Scientist: A valine on a target helix, ringed by the starting nanobody's side chains, marks this site. The target is a flavodoxin family protein from uncultured Veillonella sp.: MSTIILYSSLTGNTKSVAEAMASVMPEGTPCVPVKEAPANLGDYDTVFLGFWVDRGTANKEATKLIETLTNKHIVFFATLGMYADSDHARESIEKASALLPNKESL

The starting nanobody, numbered sequentially rather than by an antibody scheme, is: EVQLVESGGGLVQPGGSLRLSCAASGYTSSPIARGWYRQAPGKGREFVAAIVLAGIEIYADSVKGRFTISRDNSKNTVYLQMNSLRAEDTAVYYCAATDINNPTAKYWGQGTQVTVSS

A model of the two together, with the target as the first chain:
Amino acid sequence: MSTIILYSSLTGNTKSVAEAMASVMPEGTPCVPVKEAPANLGDYDTVFLGFWVDRGTANKEATKLIETLTNKHIVFFATLGMYADSDHARESIEKASALLPNKESL
Amino acid sequence: EVQLVESGGGLVQPGGSLRLSCAASGYTSSPIARGWYRQAPGKGREFVAAIVLAGIEIYADSVKGRFTISRDNSKNTVYLQMNSLRAEDTAVYYCAATDINNPTAKYWGQGTQVTVSS
Repeated sequence: MSTIILYSSLTGNTKSVAEAMASVMPEGTPCVPVKEAPANLGDYDTVFLGFWVDRGTANKEATKLIETLTNKHIVFFATLGMYADSDHARESIEKASALLPNKESL
Repeated sequence: EVQLVESGGGLVQPGGSLRLSCAASGYTSSPIARGWYRQAPGKGREFVAAIVLAGIEIYADSVKGRFTISRDNSKNTVYLQMNSLRAEDTAVYYCAATDINNPTAKYWGQGTQVTVSS
């Protein structure tokens, strides 16, 4: 099963969470910034996308990508201020999920 | 500093079940990701399953549908429920974790032996 981790990070918090996730995933799992997403992104079965919360929703860079994602499985994670816990960002993750072209990806 | 202790391994017949536990101590914050790897004699360490922030579960194809990873945050413990065990599941099972404050550091437990044999 092919998996990629993407992150959009402002101060490094989202990047740190993405790297921690990658460290327990299969060896060779890509973990890259959204702006460096590979051209073959659509070929991955599962995409993890991390963003920082901007006024109650995903930040703009992440939002633009979300509106184009059609992968089989999409999993969001988020950071909110000093918190690195998606429970504190639950509302923003729900709003980000609503932007997906295909809700079945969730 | 961070210590992981696995338990629950043992000898079981094909088709049987075992539940592994991994207790963690020494964290300064909640762990981001916890996982299980295994190593059969003469082979490299192989990914089995992981659970990440928000409770998202990831499985190797070879165990999907048979193994279930879970956690109890109040006990800082991760579990691996192994059902429908096969001889090829025989291995030392290792718990792995990473700390958000040091994401390049990966911590390993000592391992627990699982043997599936008639």

Colleague: That valine is the target's Val24. All structures and binding outcomes here are computed, not measured. Each step edits the binder and is compared with the baseline, the best design so far.

Scientist: Take A33S in CDR1, where Ala33 rests on the target's Val24. I claim it improves predicted binding. Do you agree?

Colleague: I disagree; it is predicted to bind worse, and no reliable pose emerges. A hydroxyl is probably costly to bury against a nonpolar side chain.

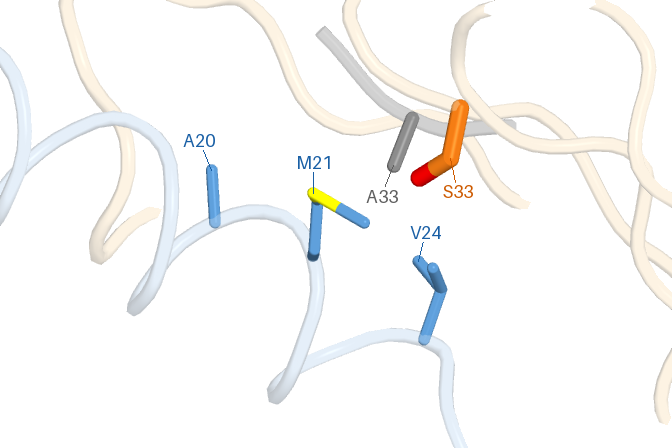
A33S near the target's Ala20, Met21 and Val24, with the old side chain gray, the new one orange and target residues blue. Only one of the repeated predictions is pictured each time, with dashes for its possible hydrogen bonds; the text counts only contacts that most of the models share.

Scientist: In CDR2, Ile56 lies against the target's Phe48 and Val75. Might I56V bind more poorly?

Colleague: No; predicted binding is similar, so the baseline stays. Valine keeps both contacts, suggesting that isoleucine's extra carbon adds little.

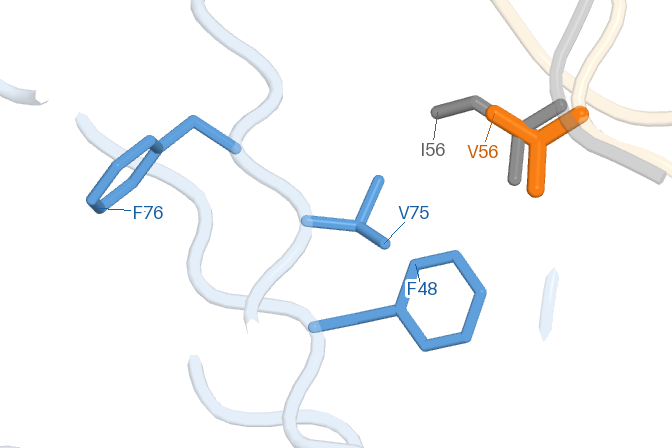
I56V near the target's Phe48, Val75 and Phe76.

Scientist: Does A33G, removing the methyl that meets the target's Val24, tighten binding?

Colleague: Yes, in the prediction, and it becomes the baseline. Gly33 only grazes Val24, but CDR3 readjusts: Thr98 trades its hydrogen bond to the target's Ser23 for one to the Ala20 backbone, Pro103's backbone bonds to Ser23, and Ile100 reaches the target's Ser16. The helix may settle better, with no hydroxyl to bury.

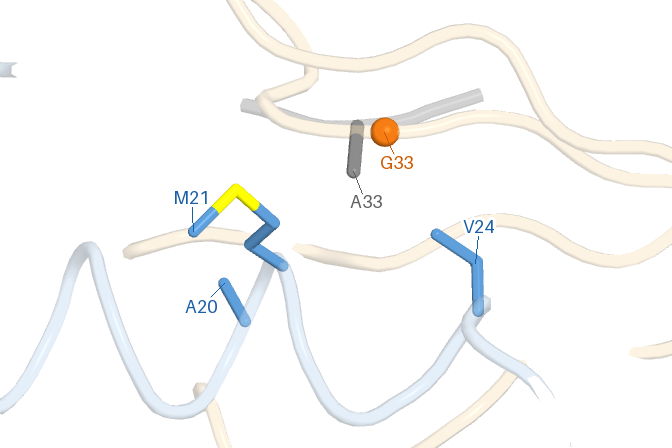
A33G near the target's Ala20, Met21 and Val24.

Scientist: Ser30 in CDR1 has no lasting target contact. Suppose I say S30R makes a better binder?

Colleague: I disagree; it is modelled as about equal and is not kept. Arg30 forms a salt bridge with the target's Asp85, but water may compete for those charges.

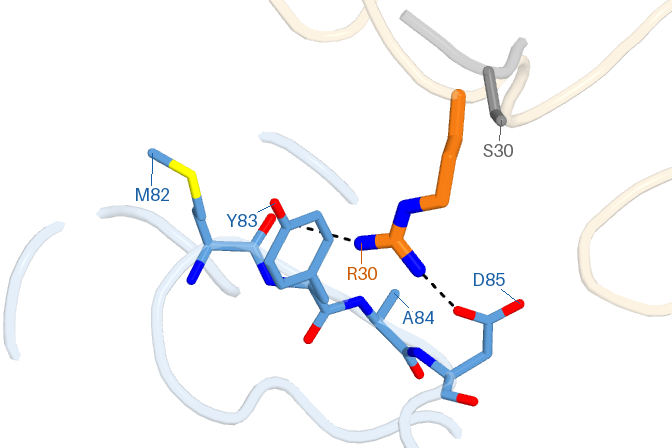
S30R near the target's Met82, Tyr83, Ala84 and Asp85.

Scientist: Consider L53N+I58F+I100L. Leu53 touches the target's Met21, Phe48 and Phe77, Ile58 its Met25 and Phe48, and Ile100 its Ser16 and Val17. Should we expect poorer binding?

Colleague: Yes, far poorer, with no dependable placement. Putting polar asparagine in a hydrophobic patch is a plausible cause, but the edits cannot be separated.

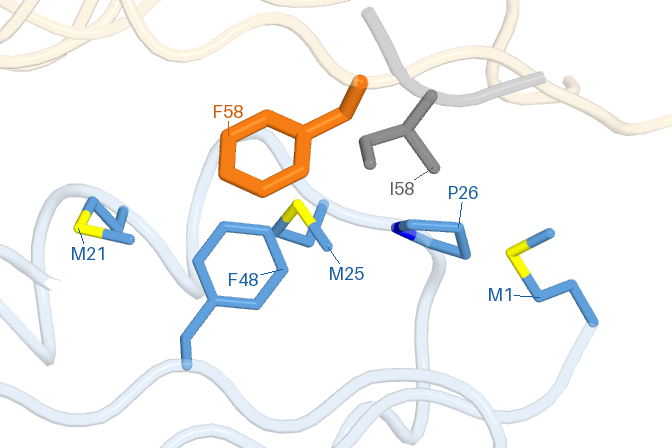
I58F near the target's Met1, Met21, Met25, Pro26 and Phe48.

Scientist: Ile32 in CDR1 contacts the target's Val17, Ala20 and Met21. Does I32L bind more tightly?

Colleague: No; predicted binding is weaker. Leucine loses Met21, and the binder's Thr98 and Ile100 also shed helix contacts. Isoleucine's branching near the backbone seems to fit better.

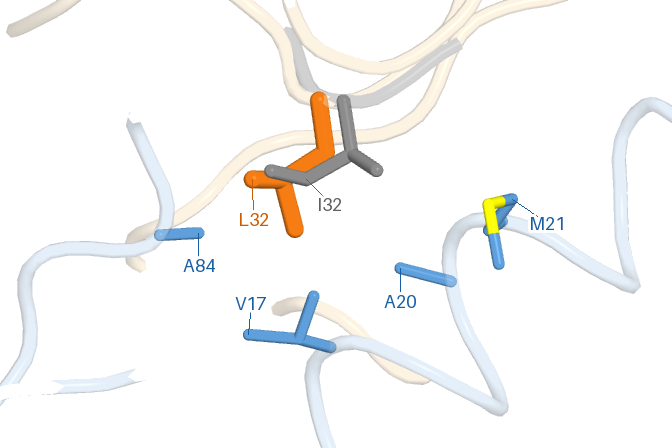
I32L near the target's Val17, Ala20, Met21 and Ala84.

Scientist: Pro103 in CDR3 lies along the target's Ser16, Glu19 and Ala20, its backbone bonding to Ser23. My claim is that P103M improves on that.

Colleague: I disagree; it is predicted to bind far worse, and its pose is uncertain. Proline's compact ring may both fit the helix surface and hold the loop in shape.

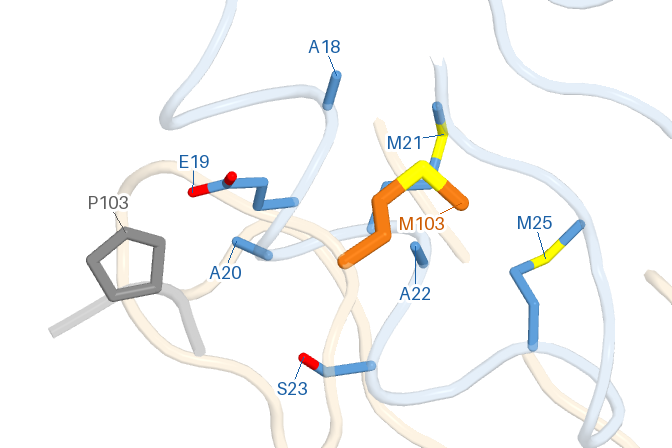
P103M, laid onto the earlier design's pose, near target residues Ala18 through Ser23 and Met25.

Scientist: Gly35 just brushes the target's Val24. Might G35V weaken binding?

Colleague: Yes, poorer binding is expected, and the complex has no convincing arrangement. There may be no room for a branched side chain here.

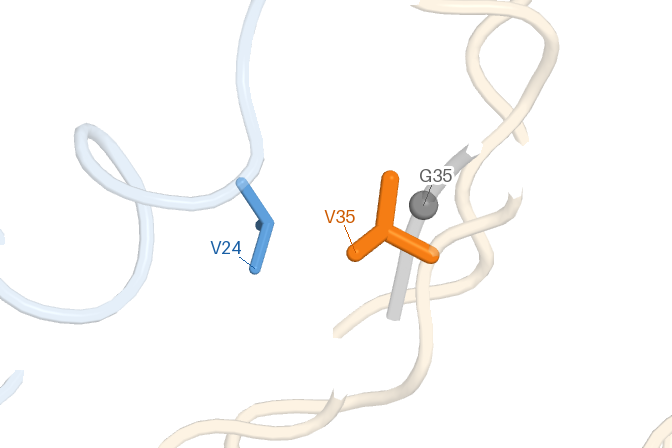
G35V near the target's Val24.

Scientist: Gly55 in CDR2 makes no consistent target contact. Is G55R a tighter binder?

Colleague: Yes, it is computed to bind more tightly and is carried forward. Arg55 only skims the target's Val75. The binder's Val52 gains the target's Met25, while Thr98 and Pro103 lose contacts with its Ser23. These changes don't clearly explain the gain.

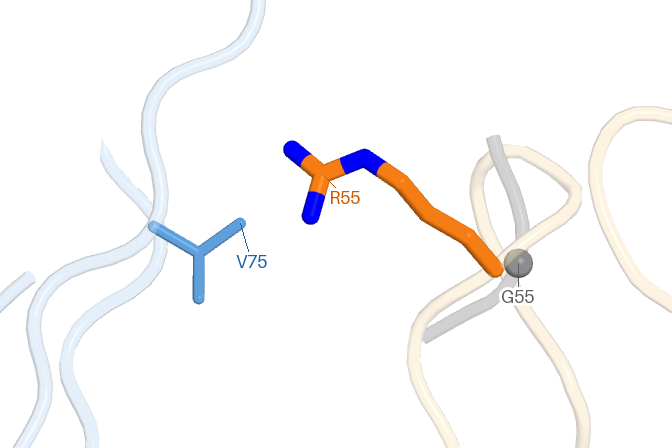
G55R near the target's Val75.

Scientist: Ile56 still meets the target's Phe48 and Val75. I propose that I56M binds better.

Colleague: I disagree; the prediction is worse. Methionine keeps both partners, and Arg55 even gains a salt bridge to the target's Asp85. Since valine is tolerated, this position may prefer a branched, less flexible side chain.

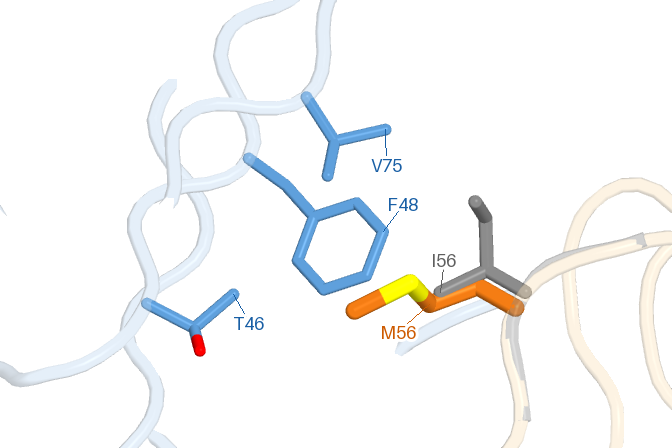
I56M near the target's Thr46, Phe48 and Val75.

Scientist: Could I32W, replacing the isoleucine on the target's Val17, Ala20 and Met21, bind more poorly?

Colleague: Yes, that is the expectation. Tryptophan keeps Val17 and reaches the target's Ala84, but gives up Ala20 and Met21. Like leucine, it seems to match the helix less well.

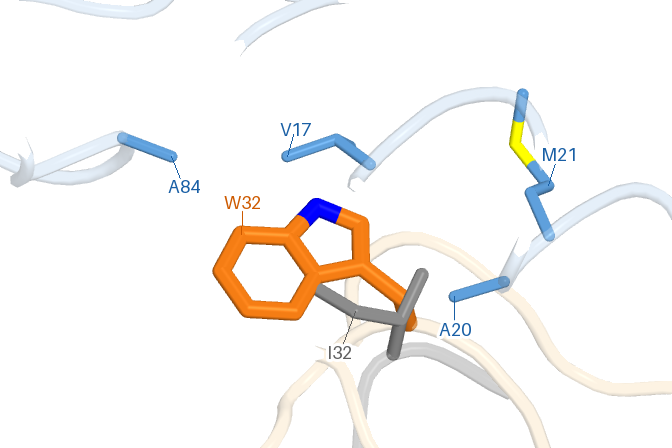
I32W near the target's Val17, Ala20, Met21 and Ala84.

Scientist: Ala105 in CDR3 has no persistent target contact. Does A105V strengthen binding?

Colleague: No; modelled binding is weaker. Valine makes no steady contact either. Arg55 gains bonds to the target's Phe76 backbone and Asp85, but Val52 and Leu53 leave its Phe48, and Ile100 leaves its Ser16. The effect is presumably indirect, perhaps through loop shape.

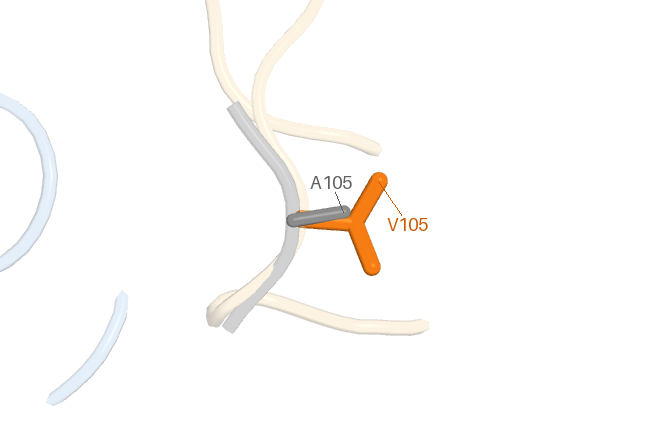
A105V, with no target residue close enough to draw.

Scientist: In I58M+T98I+I100L, Ile58 starts on the target's Met25 and Phe48, Thr98 on its Ala20, and Ile100 on its Ser16 and Val17. Would you agree this binds better?

Colleague: No, it is predicted to bind worse. Met58 trades the target's Phe48 for Thr3 and Pro26, and Ile98 adds Val24, but Leu100 scarcely reaches the target and Pro103 loses Ala20. Looser CDR3 packing may outweigh the additions, though no edit is isolated.

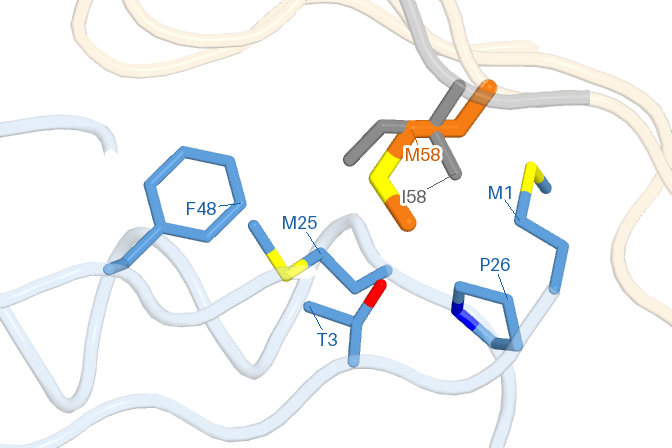
I58M near the target's Met1, Thr3, Met25, Pro26 and Phe48.

Scientist: Gly33 hardly meets the target's Val24. Might G33L bind more poorly?

Colleague: No; it should bind better, by the prediction, and becomes the baseline. The pose shifts, with Leu33 covering the target's Ala20 and Val24. Leu53 gains the target's Val17 and Ala84, while framework Phe47 moves from Met25 and Pro26 onto Val24. With glycine and leucine both favored, serine's problem looks like polarity rather than size.

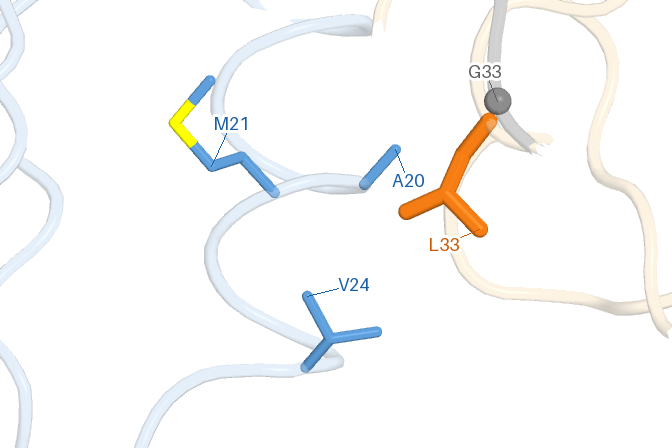
G33L near the target's Ala20, Met21 and Val24, with the old binder laid onto the new pose.

Scientist: Now Ser30 grazes the target's Met82, Ile56 sits on its Val75 and Phe77, and Pro103 on its Ser16 and Glu19. Does S30I+I56V+P103R bind more tightly?

Colleague: No; weaker binding is predicted. Ile30 makes only glancing contact, Val56 swaps the target's Phe77 for Phe48, and Arg103 bonds to Ser16 but leaves Glu19. The binder's Arg55, Ile100 and Lys106 lose hydrogen bonds. Earlier steps make the proline edit the likeliest culprit, without proving it.

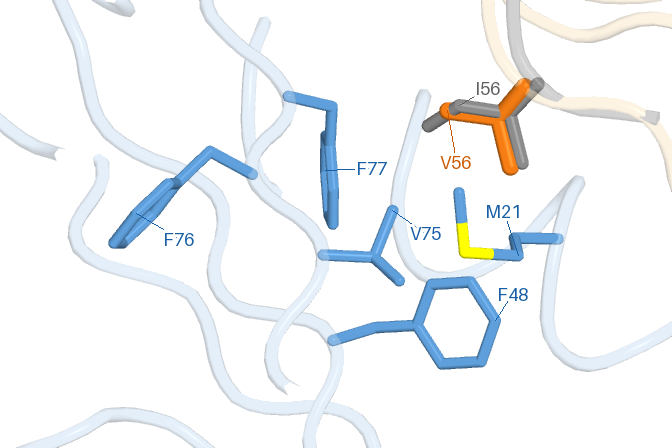
I56V near the target's Met21, Phe48, Val75, Phe76 and Phe77.

Scientist: Ser30 skims the target's Met82, Pro31 has no stable contact, and Lys106 hydrogen-bonds to the target's Ser23. I claim S30R+P31I+K106R beats the baseline.

Colleague: I agree; it is predicted to bind better and is kept. Arg30 lies against the target's Met82, its backbone bonding to Tyr83. Ile31 stays clear, Arg106 retains the Ser23 bond, and Pro103 regains the target's Ala20. The added loop contact may help, but S30R alone was neutral in the earlier pose, so credit stays with the group.

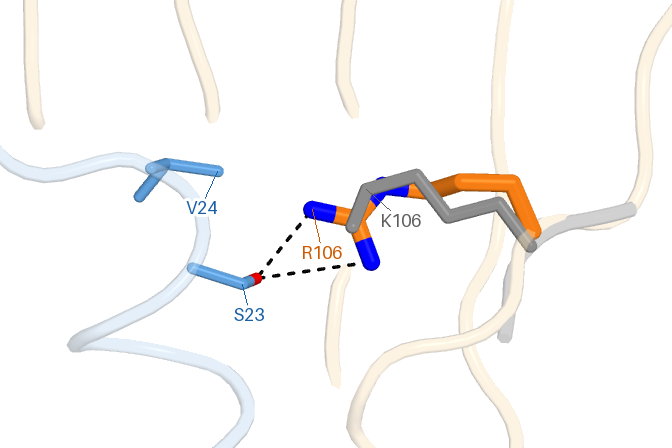
K106R near the target's Ser23 and Val24.

Scientist: Consider I32L+R55Y+I100Q. Ile32 touches the target's Val17 and Ala20; Arg55 touches its Ile93 and bonds to its Phe76 backbone; Ile100 touches its Asn13 and bonds through the backbone to Ser16. Might binding suffer?

Colleague: Yes, far poorer binding is expected. Leu32 slides from the target's Ala20 to Ser16, Tyr55 keeps Ile93 but bonds to the Ala78 backbone instead, and Gln100 makes only faint contact. A weakened hold on the helix may contribute, though only I32L has been tested alone.

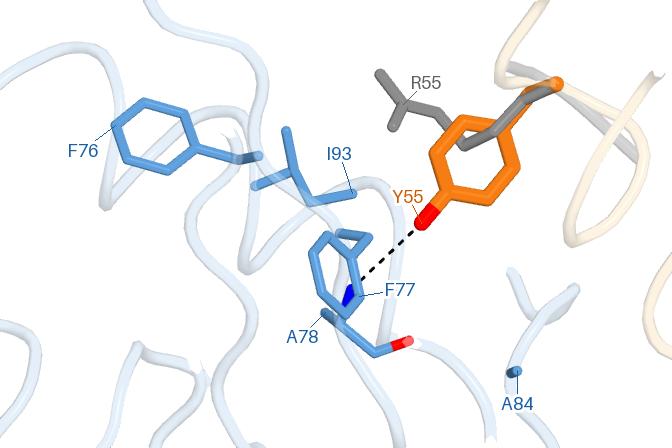
R55Y near the target's Phe76, Phe77, Ala78, Ala84 and Ile93.

Scientist: Ile100 holds the target's Asn13 and Ser16, Pro103 lines its Ser16, Glu19 and Ala20, and Thr104 brushes its Glu19. Is I100L+P103G+T104L tighter?

Colleague: No; computed binding is weaker. Leu100 keeps the target's Asn13 but loses the Ser16 bond, Gly103 loses steady contact, and Leu104 meets Ser16. Arg106's bond to the target's Ser23 also goes. A more flexible CDR3 could explain this, though the edits are confounded.

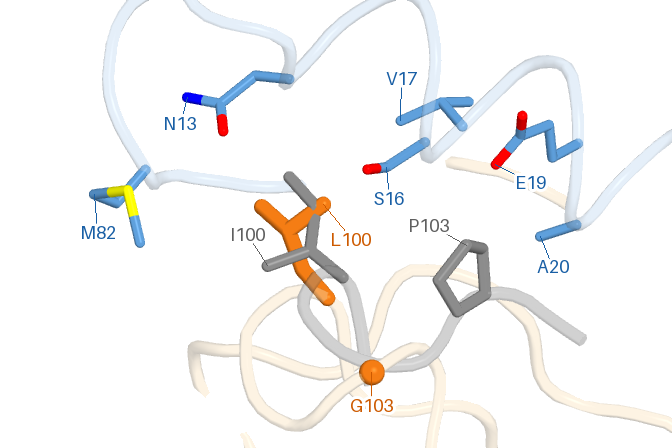
I100L and P103G near the target's Asn13, Ser16, Val17, Glu19, Ala20 and Met82.

Scientist: Which design comes out best?

Colleague: The one carrying S30R+P31I+A33L+G55R+K106R, with a confidently modelled interface and far better predicted binding than the start: EVQLVESGGGLVQPGGSLRLSCAASGYTSRIILRGWYRQAPGKGREFVAAIVLARIEIYADSVKGRFTISRDNSKNTVYLQMNSLRAEDTAVYYCAATDINNPTARYWGQGTQVTVSS

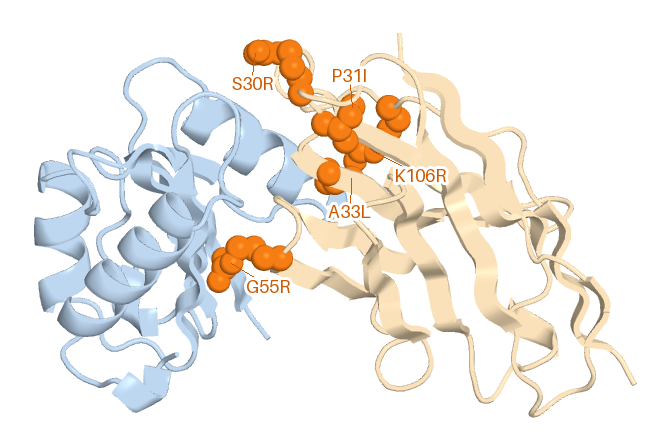
The final complex, target pale blue and binder pale orange, with side chains that differ from the start as orange spheres.

Scientist: What does this target want from a binder?

Colleague: The predictions favor nonpolar cover for its helix face at Val17, Ala20, Met21 and Val24, supplied by the binder's Ile32, Leu33, Phe47, Val52 and Ile58, with compact Pro103 alongside and Ile100 near the target's Asn13 and Ser16. The target's strand residues Val75 and Phe77 suit branched hydrophobic side chains, as at the binder's Leu53 and Ile56.

Around that core, the favored design uses arginines: Arg55 at the target's Phe76 backbone, Arg106 at its Ser23, and Arg30 along its Met82 and Tyr83. A salt bridge to the target's Asp85 does not by itself bring a predicted gain. In the binder, the predictions argue against a hydroxyl at 33, leucine or tryptophan at 32, valine at 35 or 105, methionine at 56, and replacing Pro103.